# Shaping an antibody against a thiazole biosynthesis protein

The target is a bacterial thiazole biosynthesis protein, and the binder is an antibody Fv, made of heavy and light variable domains.

Target sequence: MILILNGQPCDTAAGTVAQLLDEKGIDADGTAVAVSEQVVPRSQWESTPLTEGVAVEILTAVQGG

Starting design: VH: EVQLQQSGGELAKPGASVKMSCKSSGYTFTKLDLHWAKQAAGAGLEWIGYIIPGTGGTAYNAAFKGKATLAADKSSSTAYMAAAALTSEDSAVYYCAREDNNYIDYWGQGTTLTVSS VL: DVLMTQAPLTLPVSLGDQASISCRSSQAFPAGDSTGYVEWYLQKPGQSPALLIYKASNRFSGVPDRFSGSGSGTDFTLKISRVEAEDLGVYYCFQVLFVPFTFGGGTKLEIK

Co-folded model of the target and the binder:
């Protein structure tokens, strides 16, 4: 499916937020996710489905050290 | 009325383990996540982790990995936190707290753990 | 970890004064829902923490309207328009977006 990841088209096989993070190799710690401008808590990543054309924002907190 | 009733205070020796409980009432136990926090005497609050009672899924603050273990018993609507290899650094009040709609709204009364020689 | 820095650490007031407590995060909260992932708690002496404000600005049920929260990005503020004796205690901000979730260091509101 094609979704909008951080403002860019993204072709993905992932069906859930958790699967998308795993596909992208993104560390769960320090990461926040929003789907359609609504934050998805980490405890809900495995149960949150992704649909065609959905906007996903992934932000990882930066630690300067 | 939402209530989180925590188990009574614990006195433990260094090197021992303890298990404390948090019994939920006034809501469906499996629908909302439970968090745990530590407050040492005269100190601020430190988040330990959460448990998803419906699945048993957990996440931990790295500072508590290997120290704390979270569990839930759906049949009794009770969450547990176990702490192992206790030292005086583990003496604190431990709270459980409920998350609803992406914010933590209700806290238990706390369980005081005292680790002595 | 996202650091939440509160100021001041101690806030002496007279009853009836306005009080203002700040909380600054080491990480900006994202746009759109960015006002939503900071909470404020009051811990009165000998009690567990009690929720005052969720999602940066929403008063929890039963919280008096003299409490207000505001802020976005990295800067968040709790205001008390007229301090009453029941408001004394330690105030904590708390971020619930990035695991590990983190508290501010606390602000003790006390009488001058």
């Amino acid at each position: 499916m094609i979704l909008i990841l951080n403002g860019q088209p993204c072709d993905t096989a992932a069906g859930t937020v958790a699967q998308l993070l795993d596909e992208k190799g993104i560390d769960a710690d320090g990461t926040a996710v929003a789907v359609s401008e609504q934050v998805v808590p980490r405890s809900q990543w495995e149960s949150t489905p992704l649909t065609e054309g959905v906007a996903v924002e992934i932000l990882t907190a930066v630690q300067g050290g | 009325e939402v209530q989180l009733q925590q188990s009574g205070g614990e006195l433990a020796k260094p090197g021992a383990s303890v298990k404390m409980s948090c019994k939920s009432s006034g809501y469906t136990f499996t629908k909302l996540d439970l968090h745990w926090a530590k407050q040492a005497a005269g100190a601020g609050l430190e988040w330990i982790g959460y448990i998803i009672p419906g699945t048993g899924g957990t996440a931990y603050n790295a500072a508590f990995k290997g120290k704390a273990t979270l569990a839930a018993d759906k049949s009794s609507s009770t969450a547990y936190m176990a702490a192992a290899a206790l030292t005086s650094e583990d003496s604190a009040v431990y709270y459980c707290a409920r998350e609803d709609n992406n914010y933590i709204d209700y806290w238990g009364q706390g369980t005081t753990l005292t680790v002595s020689s | 970890d996202v650091l939440m820095t509160q100021a001041p650490l101690t806030l002496p007031v007279s009853l009836g004064d306005q009080a203002s407590i700040s909380c600054r995060s080491s990480q900006a909260f994202p746009a759109g829902d960015s006002t939503g992932y900071v909470e404020w708690y009051l811990q009165k002496p000998g009690q567990s923490p009690a929720l005052l404000i969720y999602k940066a600005s929403n008063r929890f049920s039963g919280v008096p309207d003299r409490f207000s929260g505001s802020g976005s990005g990295t800067d968040f503020t709790l205001k008390i328009s007229r301090v009453e004796a029941e408001d004394l205690g330690v105030y904590y901000c708390f971020q619930v977006l990035f695991v590990p979730f983190t508290f501010g260091g606390g602000t003790k509101l006390e009488i001058k």

The site spans the target's strand residues T31 to A34 and E57 to L59, helical A61, and loop residues D29, G30, E37 to V39 and P41 to S43. Initially, the light chain covers the mostly nonpolar patch around A32, V39 and L59, while the heavy chain meets P41 and S43. Antibody numbering runs sequentially along each chain.

All structures and binding effects here are computed rather than measured, so they could be mistaken. Each trial is compared with the working design, the best one so far.

## Trial 1: Aromatics on both chains

First come heavy D33->W, heavy N102->F and light D33->F, and predicted binding worsens sharply.

Beforehand, heavy D33 hydrogen bonds to target S43, heavy N102 rests on P41, and light D33 touches V39. The variant has no reliable docked position. Crowding or the loss of the S43 bond could be responsible, but the substitutions cannot be judged separately.

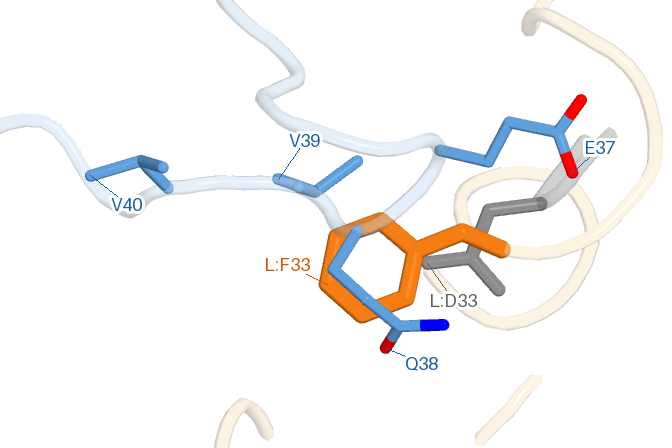
Light D33->F, overlaid on the earlier pose near target E37, Q38, V39 and V40, with the old side chain gray, the new one orange and the target blue. In every panel, a dashed line is a polar contact in that particular model; the discussion ignores those that don't recur across predictions.

## Trial 2: Heavy 33 and light 98

The variant with heavy D33->Y and light F98->L shows a large loss in predicted affinity.

Light F98 lies across target G30, T31, A32, L59 and A61, a surface that shorter leucine may cover less well. Tyrosine, meanwhile, puts a bulky ring where aspartate bonds to S43. The model cannot place this variant with confidence, and either change could be the cause.

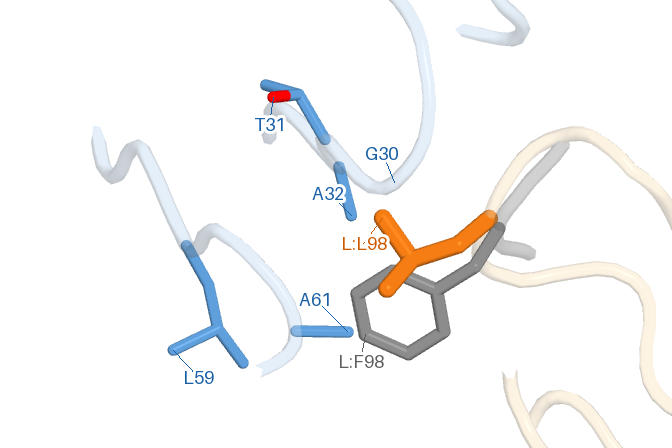
Light F98->L, overlaid on the earlier pose beside target G30, T31, A32, L59 and A61.

## Trial 3: Light 30

With light P30->W, affinity is predicted to be higher than that of the working design.

Proline touches only target L59. Tryptophan keeps that contact and spreads over A32, V33, A34, V39 and E57. Small alanine side chains leave room for a broad ring, so the gain probably comes from burying more of this nonpolar strand surface. The substitution is carried forward.

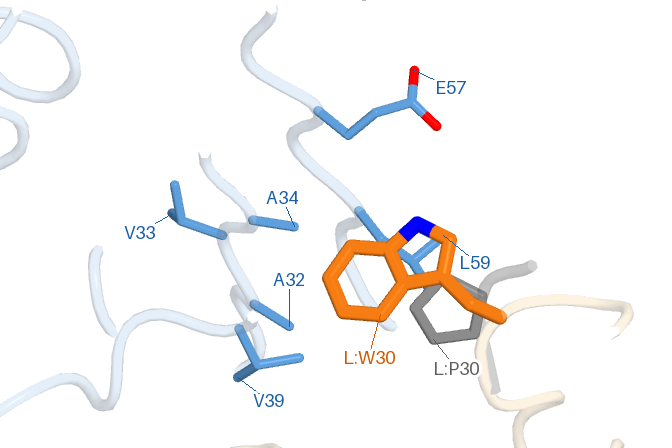
Light P30->W with target A32, V33, A34, V39, E57 and L59.

## Trial 4: Heavy 33, light 97 and light 98

When heavy D33->N, light L97->N and light F98->L are modeled, the complex is strongly destabilized.

No dependable binding geometry emerges. Light L97 normally sits against target A32 and V39, which offer little to a polar asparagine. The variant also removes the charge facing S43 and the ring at light 98, so there are several plausible causes.

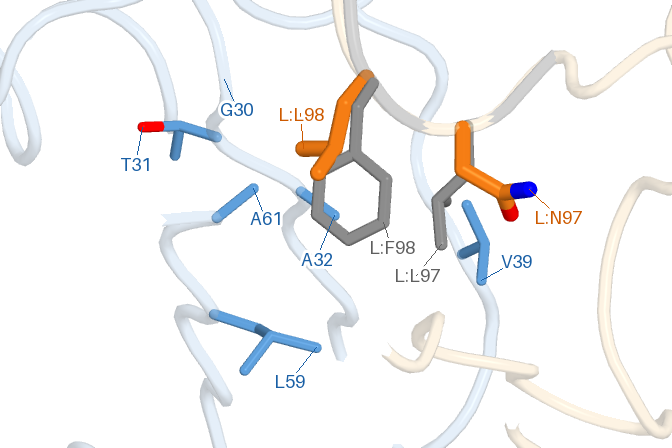
Light F98->L and L97->N, overlaid on the earlier pose near target G30, T31, A32, V39, L59 and A61.

## Trial 5: Light 32 and 37

Next are light G32->F and Y37->L, and predicted binding improves.

Glycine makes no lasting contact, whereas phenylalanine reaches target A34, E37 and E57, perhaps lying along the nonpolar stems of the glutamates. Leucine touches V39 just as tyrosine does. The added coverage is an appealing explanation, although neither substitution is tested alone. Both join the working design.

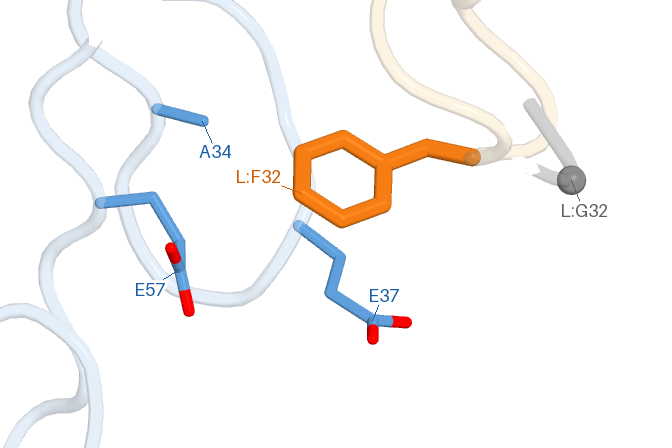
Light G32->F near target A34, E37 and E57, with the old binder overlaid on the new pose.

## Trial 6: Heavy 50 and 52

Pairing heavy Y50->A with heavy I52->V brings a steep loss in computed affinity.

Both original residues press against target S43, and Y50 also hydrogen bonds to its backbone. Alanine cannot make that side-chain bond, and valine has less reach than isoleucine. The variant's placement becomes uncertain, suggesting that this loop needs close support.

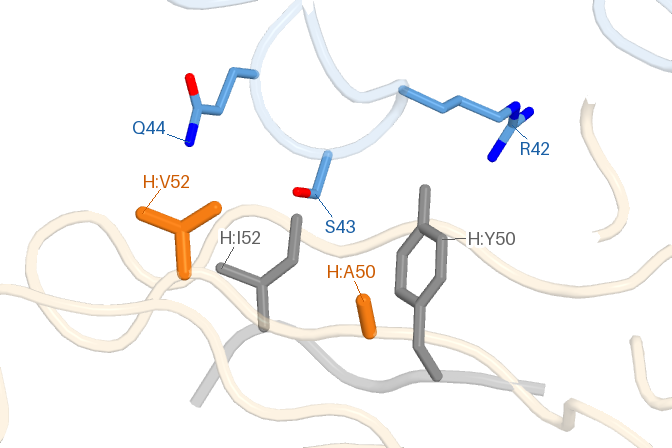
Heavy Y50->A and I52->V beside target R42, S43 and Q44.

## Trial 7: Light 28, 37 and 99

For light A28->V, L37->Y and V99->L together, predicted affinity is lower.

Position 28 still only grazes target L59, and position 37 still meets V39. Position 99 keeps its contact with R42 and its backbone hydrogen bond to the G30 backbone. Heavy Y50 even gains a contact with R42. These contacts do not explain the decline, and the working design stays unchanged.

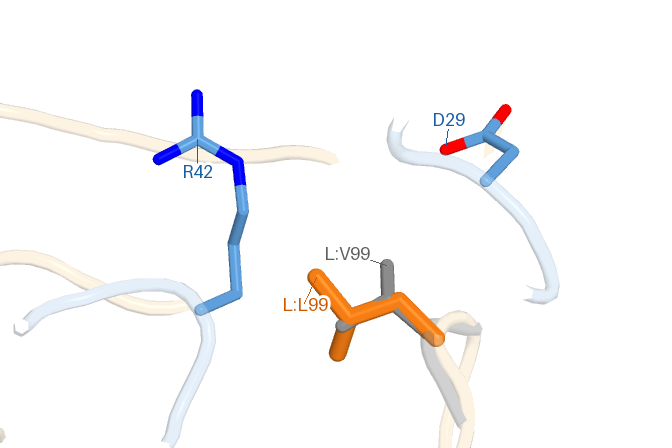
Light V99->L near target D29 and R42.

## Trial 8: Heavy 102, light 27 and light 98

Modeling heavy N102->L, light Q27->I and light F98->M gives a more stable complex.

In the working design, heavy N102 touches target P41 and hydrogen bonds to the V39 backbone. Leucine gives up that bond but nestles against both residues. Light I27 keeps the A61 contact, and light M98 covers the same residues as phenylalanine. Nonpolar, adaptable side chains may suit these surfaces, though this trial cannot divide the credit. All three are kept.

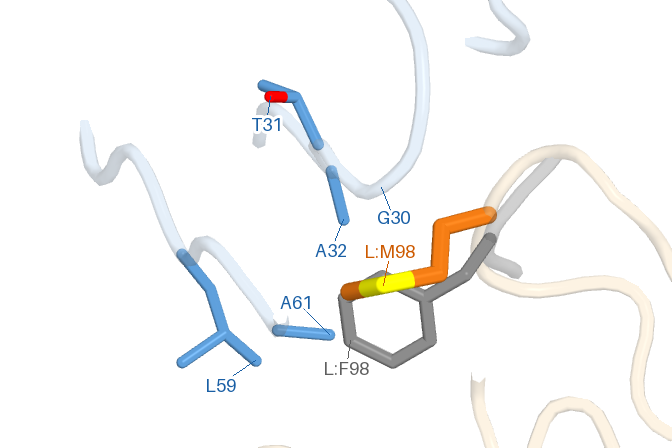
Light F98->M against target G30, T31, A32, L59 and A61.

## Trial 9: Heavy 33 and light 98

The substitutions here are heavy D33->T and light M98->K, and predicted binding worsens greatly.

The model finds no convincing arrangement. Lysine brings a charge to the largely nonpolar patch around target A32, L59 and A61, while threonine may not reproduce aspartate's bond to S43. Every replacement of heavy D33 so far has fared badly, but always alongside other changes.

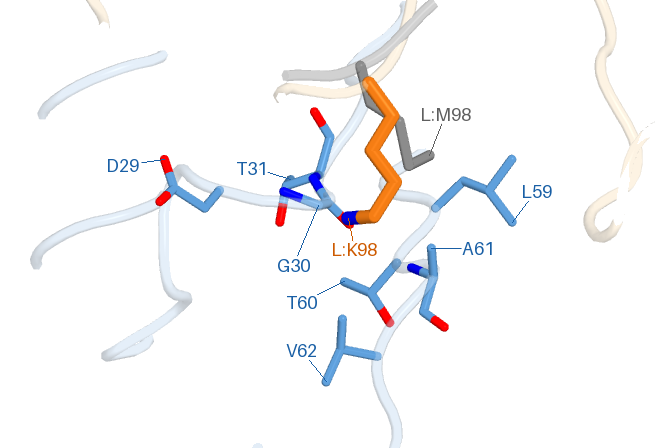
Light M98->K, overlaid on the earlier pose near target D29, G30, T31, L59, T60, A61 and V62.

## Trial 10: Light 33

Light D33->P yields essentially no change in predicted affinity.

By now light D33 has no persistent contact with the target, and proline makes none either. Light W30 picks up target I58 without evident benefit. The position seems to tolerate losing its charge, but the substitution is not adopted here.

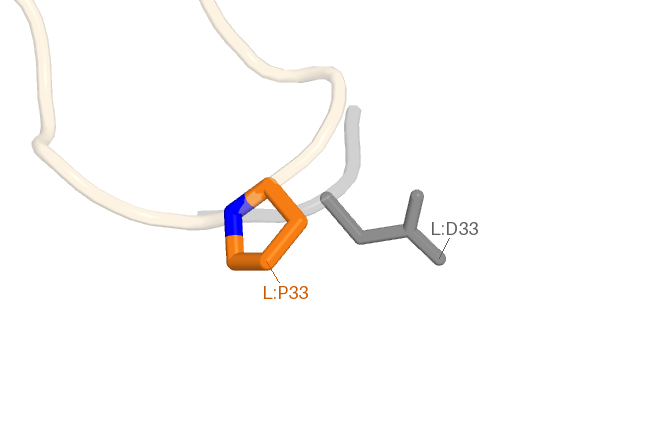
Light D33->P, with no target residue close enough to draw.

## Trial 11: Light 97

The light L97->P variant is expected to have lower affinity than the working design.

Proline contacts target A32 and V39, as leucine does, while light W30 gains I58 and light M98 gains T60. Touching more residues need not mean a better fit. Proline may fill the space less fully or constrain the loop awkwardly, and leucine stays.

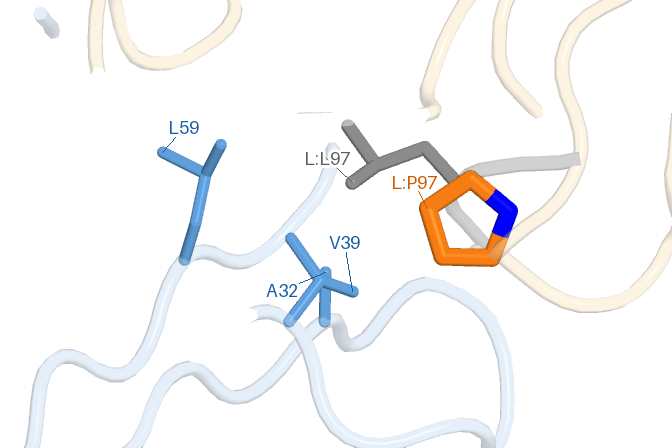
Light L97->P near target A32, V39 and L59.

## Trial 12: Light 30, 32 and 34

With light W30->V, F32->N and S34->N, the modeled complex is severely destabilized.

The variant has no trustworthy pose. It loses the tryptophan spanning the target's strands and the phenylalanine on A34 and E37, while light S34 has no regular contact to lose. Removing so much aromatic surface is the likeliest cause, consistent with trial 3.

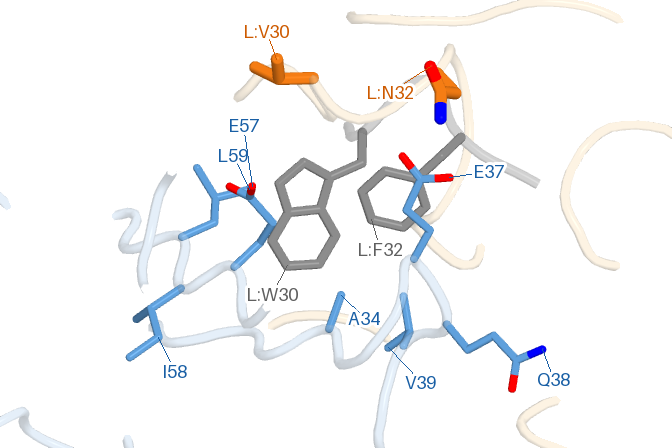
Light W30->V and F32->N, overlaid on the earlier pose near target A34, E37, Q38, V39, E57, I58 and L59.

## Trial 13: Heavy 52, heavy 101 and light 99

This trial combines heavy I52->S, heavy N101->V and light V99->I, and predicted binding falls a long way.

Heavy I52 leans on target S43, heavy N101 makes no steady contact, and light V99 meets G30 and R42. The variant cannot be docked confidently. As in trial 6, shrinking heavy 52 may weaken support for S43, though neither trial isolates it.

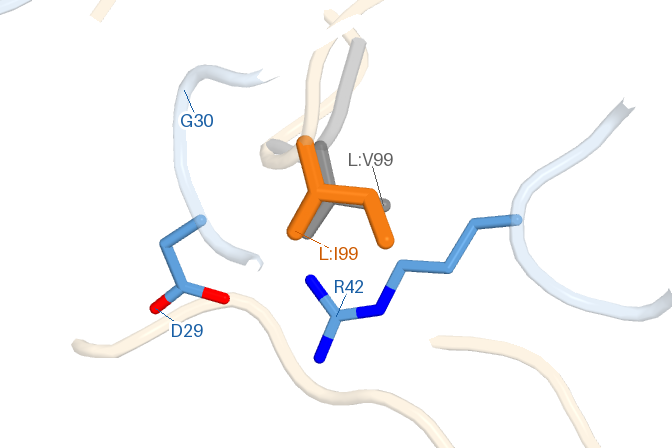
Light V99->I, overlaid on the earlier pose near target D29, G30 and R42.

## Trial 14: Heavy 103, light 33 and light 36

Heavy Y103->V with light D33->P and G36->N produces a gain in computed affinity.

None of these positions holds a stable contact before or after. Nearby, light T35 gains target V39 and light F32 loses A34. The effect may be indirect, through loop shape. Since light D33->P alone makes little difference, the gain probably involves at least one of the others. All three are carried forward.

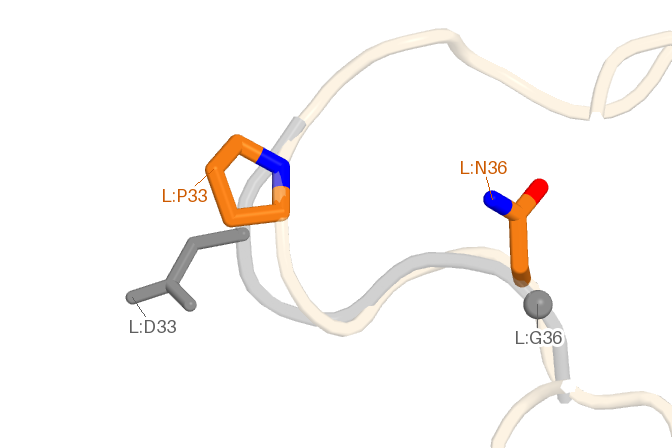
Light D33->P and G36->N, with no target residue near enough to draw.

## Trial 15: Light 98

With light M98->F, predicted affinity is lower.

Phenylalanine touches the same target residues as methionine: G30, T31, A32, L59 and A61. However, light W30 loses V39. Flexible methionine may accommodate neighboring contacts better than a rigid ring does, and it is retained.

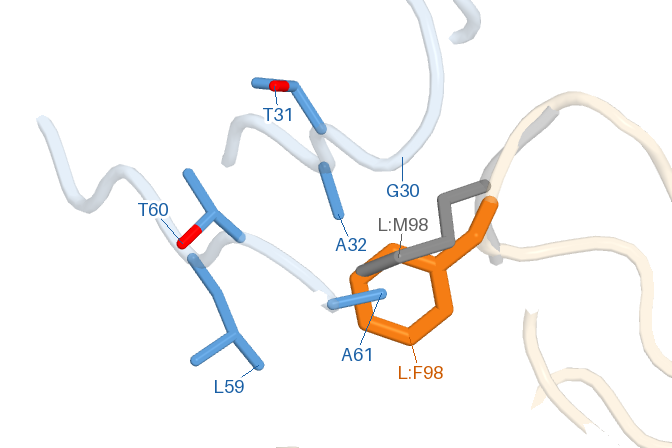
Light M98->F near target G30, T31, A32, L59, T60 and A61.

## What this target wants

The best design comes from trial 14. It is predicted to bind far better than the starting design, with a confidently modeled interface.

Final design: VH: EVQLQQSGGELAKPGASVKMSCKSSGYTFTKLDLHWAKQAAGAGLEWIGYIIPGTGGTAYNAAFKGKATLAADKSSSTAYMAAAALTSEDSAVYYCAREDNLVIDYWGQGTTLTVSS VL: DVLMTQAPLTLPVSLGDQASISCRSSIAFWAFPSTNLVEWYLQKPGQSPALLIYKASNRFSGVPDRFSGSGSGTDFTLKISRVEAEDLGVYYCFQVLMVPFTFGGGTKLEIK

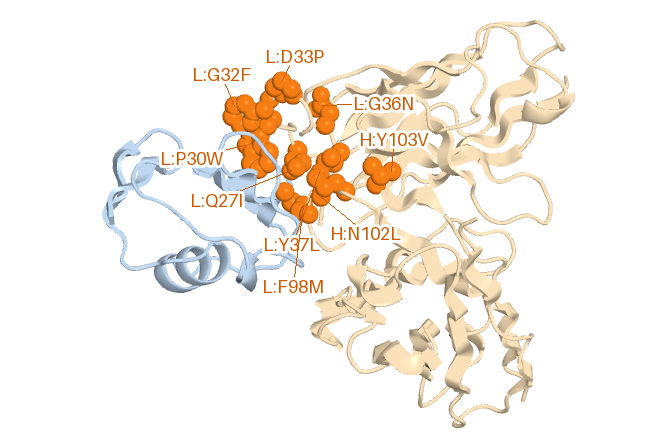
The final complex, with the target pale blue, the binder pale orange and side chains that differ from the start as orange spheres.

The predictions favor broad nonpolar coverage of the target's strands and V39. Single substitutions give the clearest evidence: tryptophan over proline at light 30, leucine over proline at light 97, and methionine over phenylalanine at light 98. Supported only in combination are light F32 by the target's glutamates, light I27 on A61, light L37 on V39, and heavy L102 on V39 and P41.

At the polar edge, the predictions favor keeping heavy D33 and Y50 hydrogen bonded to target S43, with heavy I52 alongside. Light V99 is also worth keeping, with its backbone bonded to G30 and its contact with R42.

The changes to avoid, judging from combined trials, are replacing heavy D33, shrinking heavy 50 or 52, stripping the rings from light 30 and 32, and putting polar or charged side chains at light 97 or 98.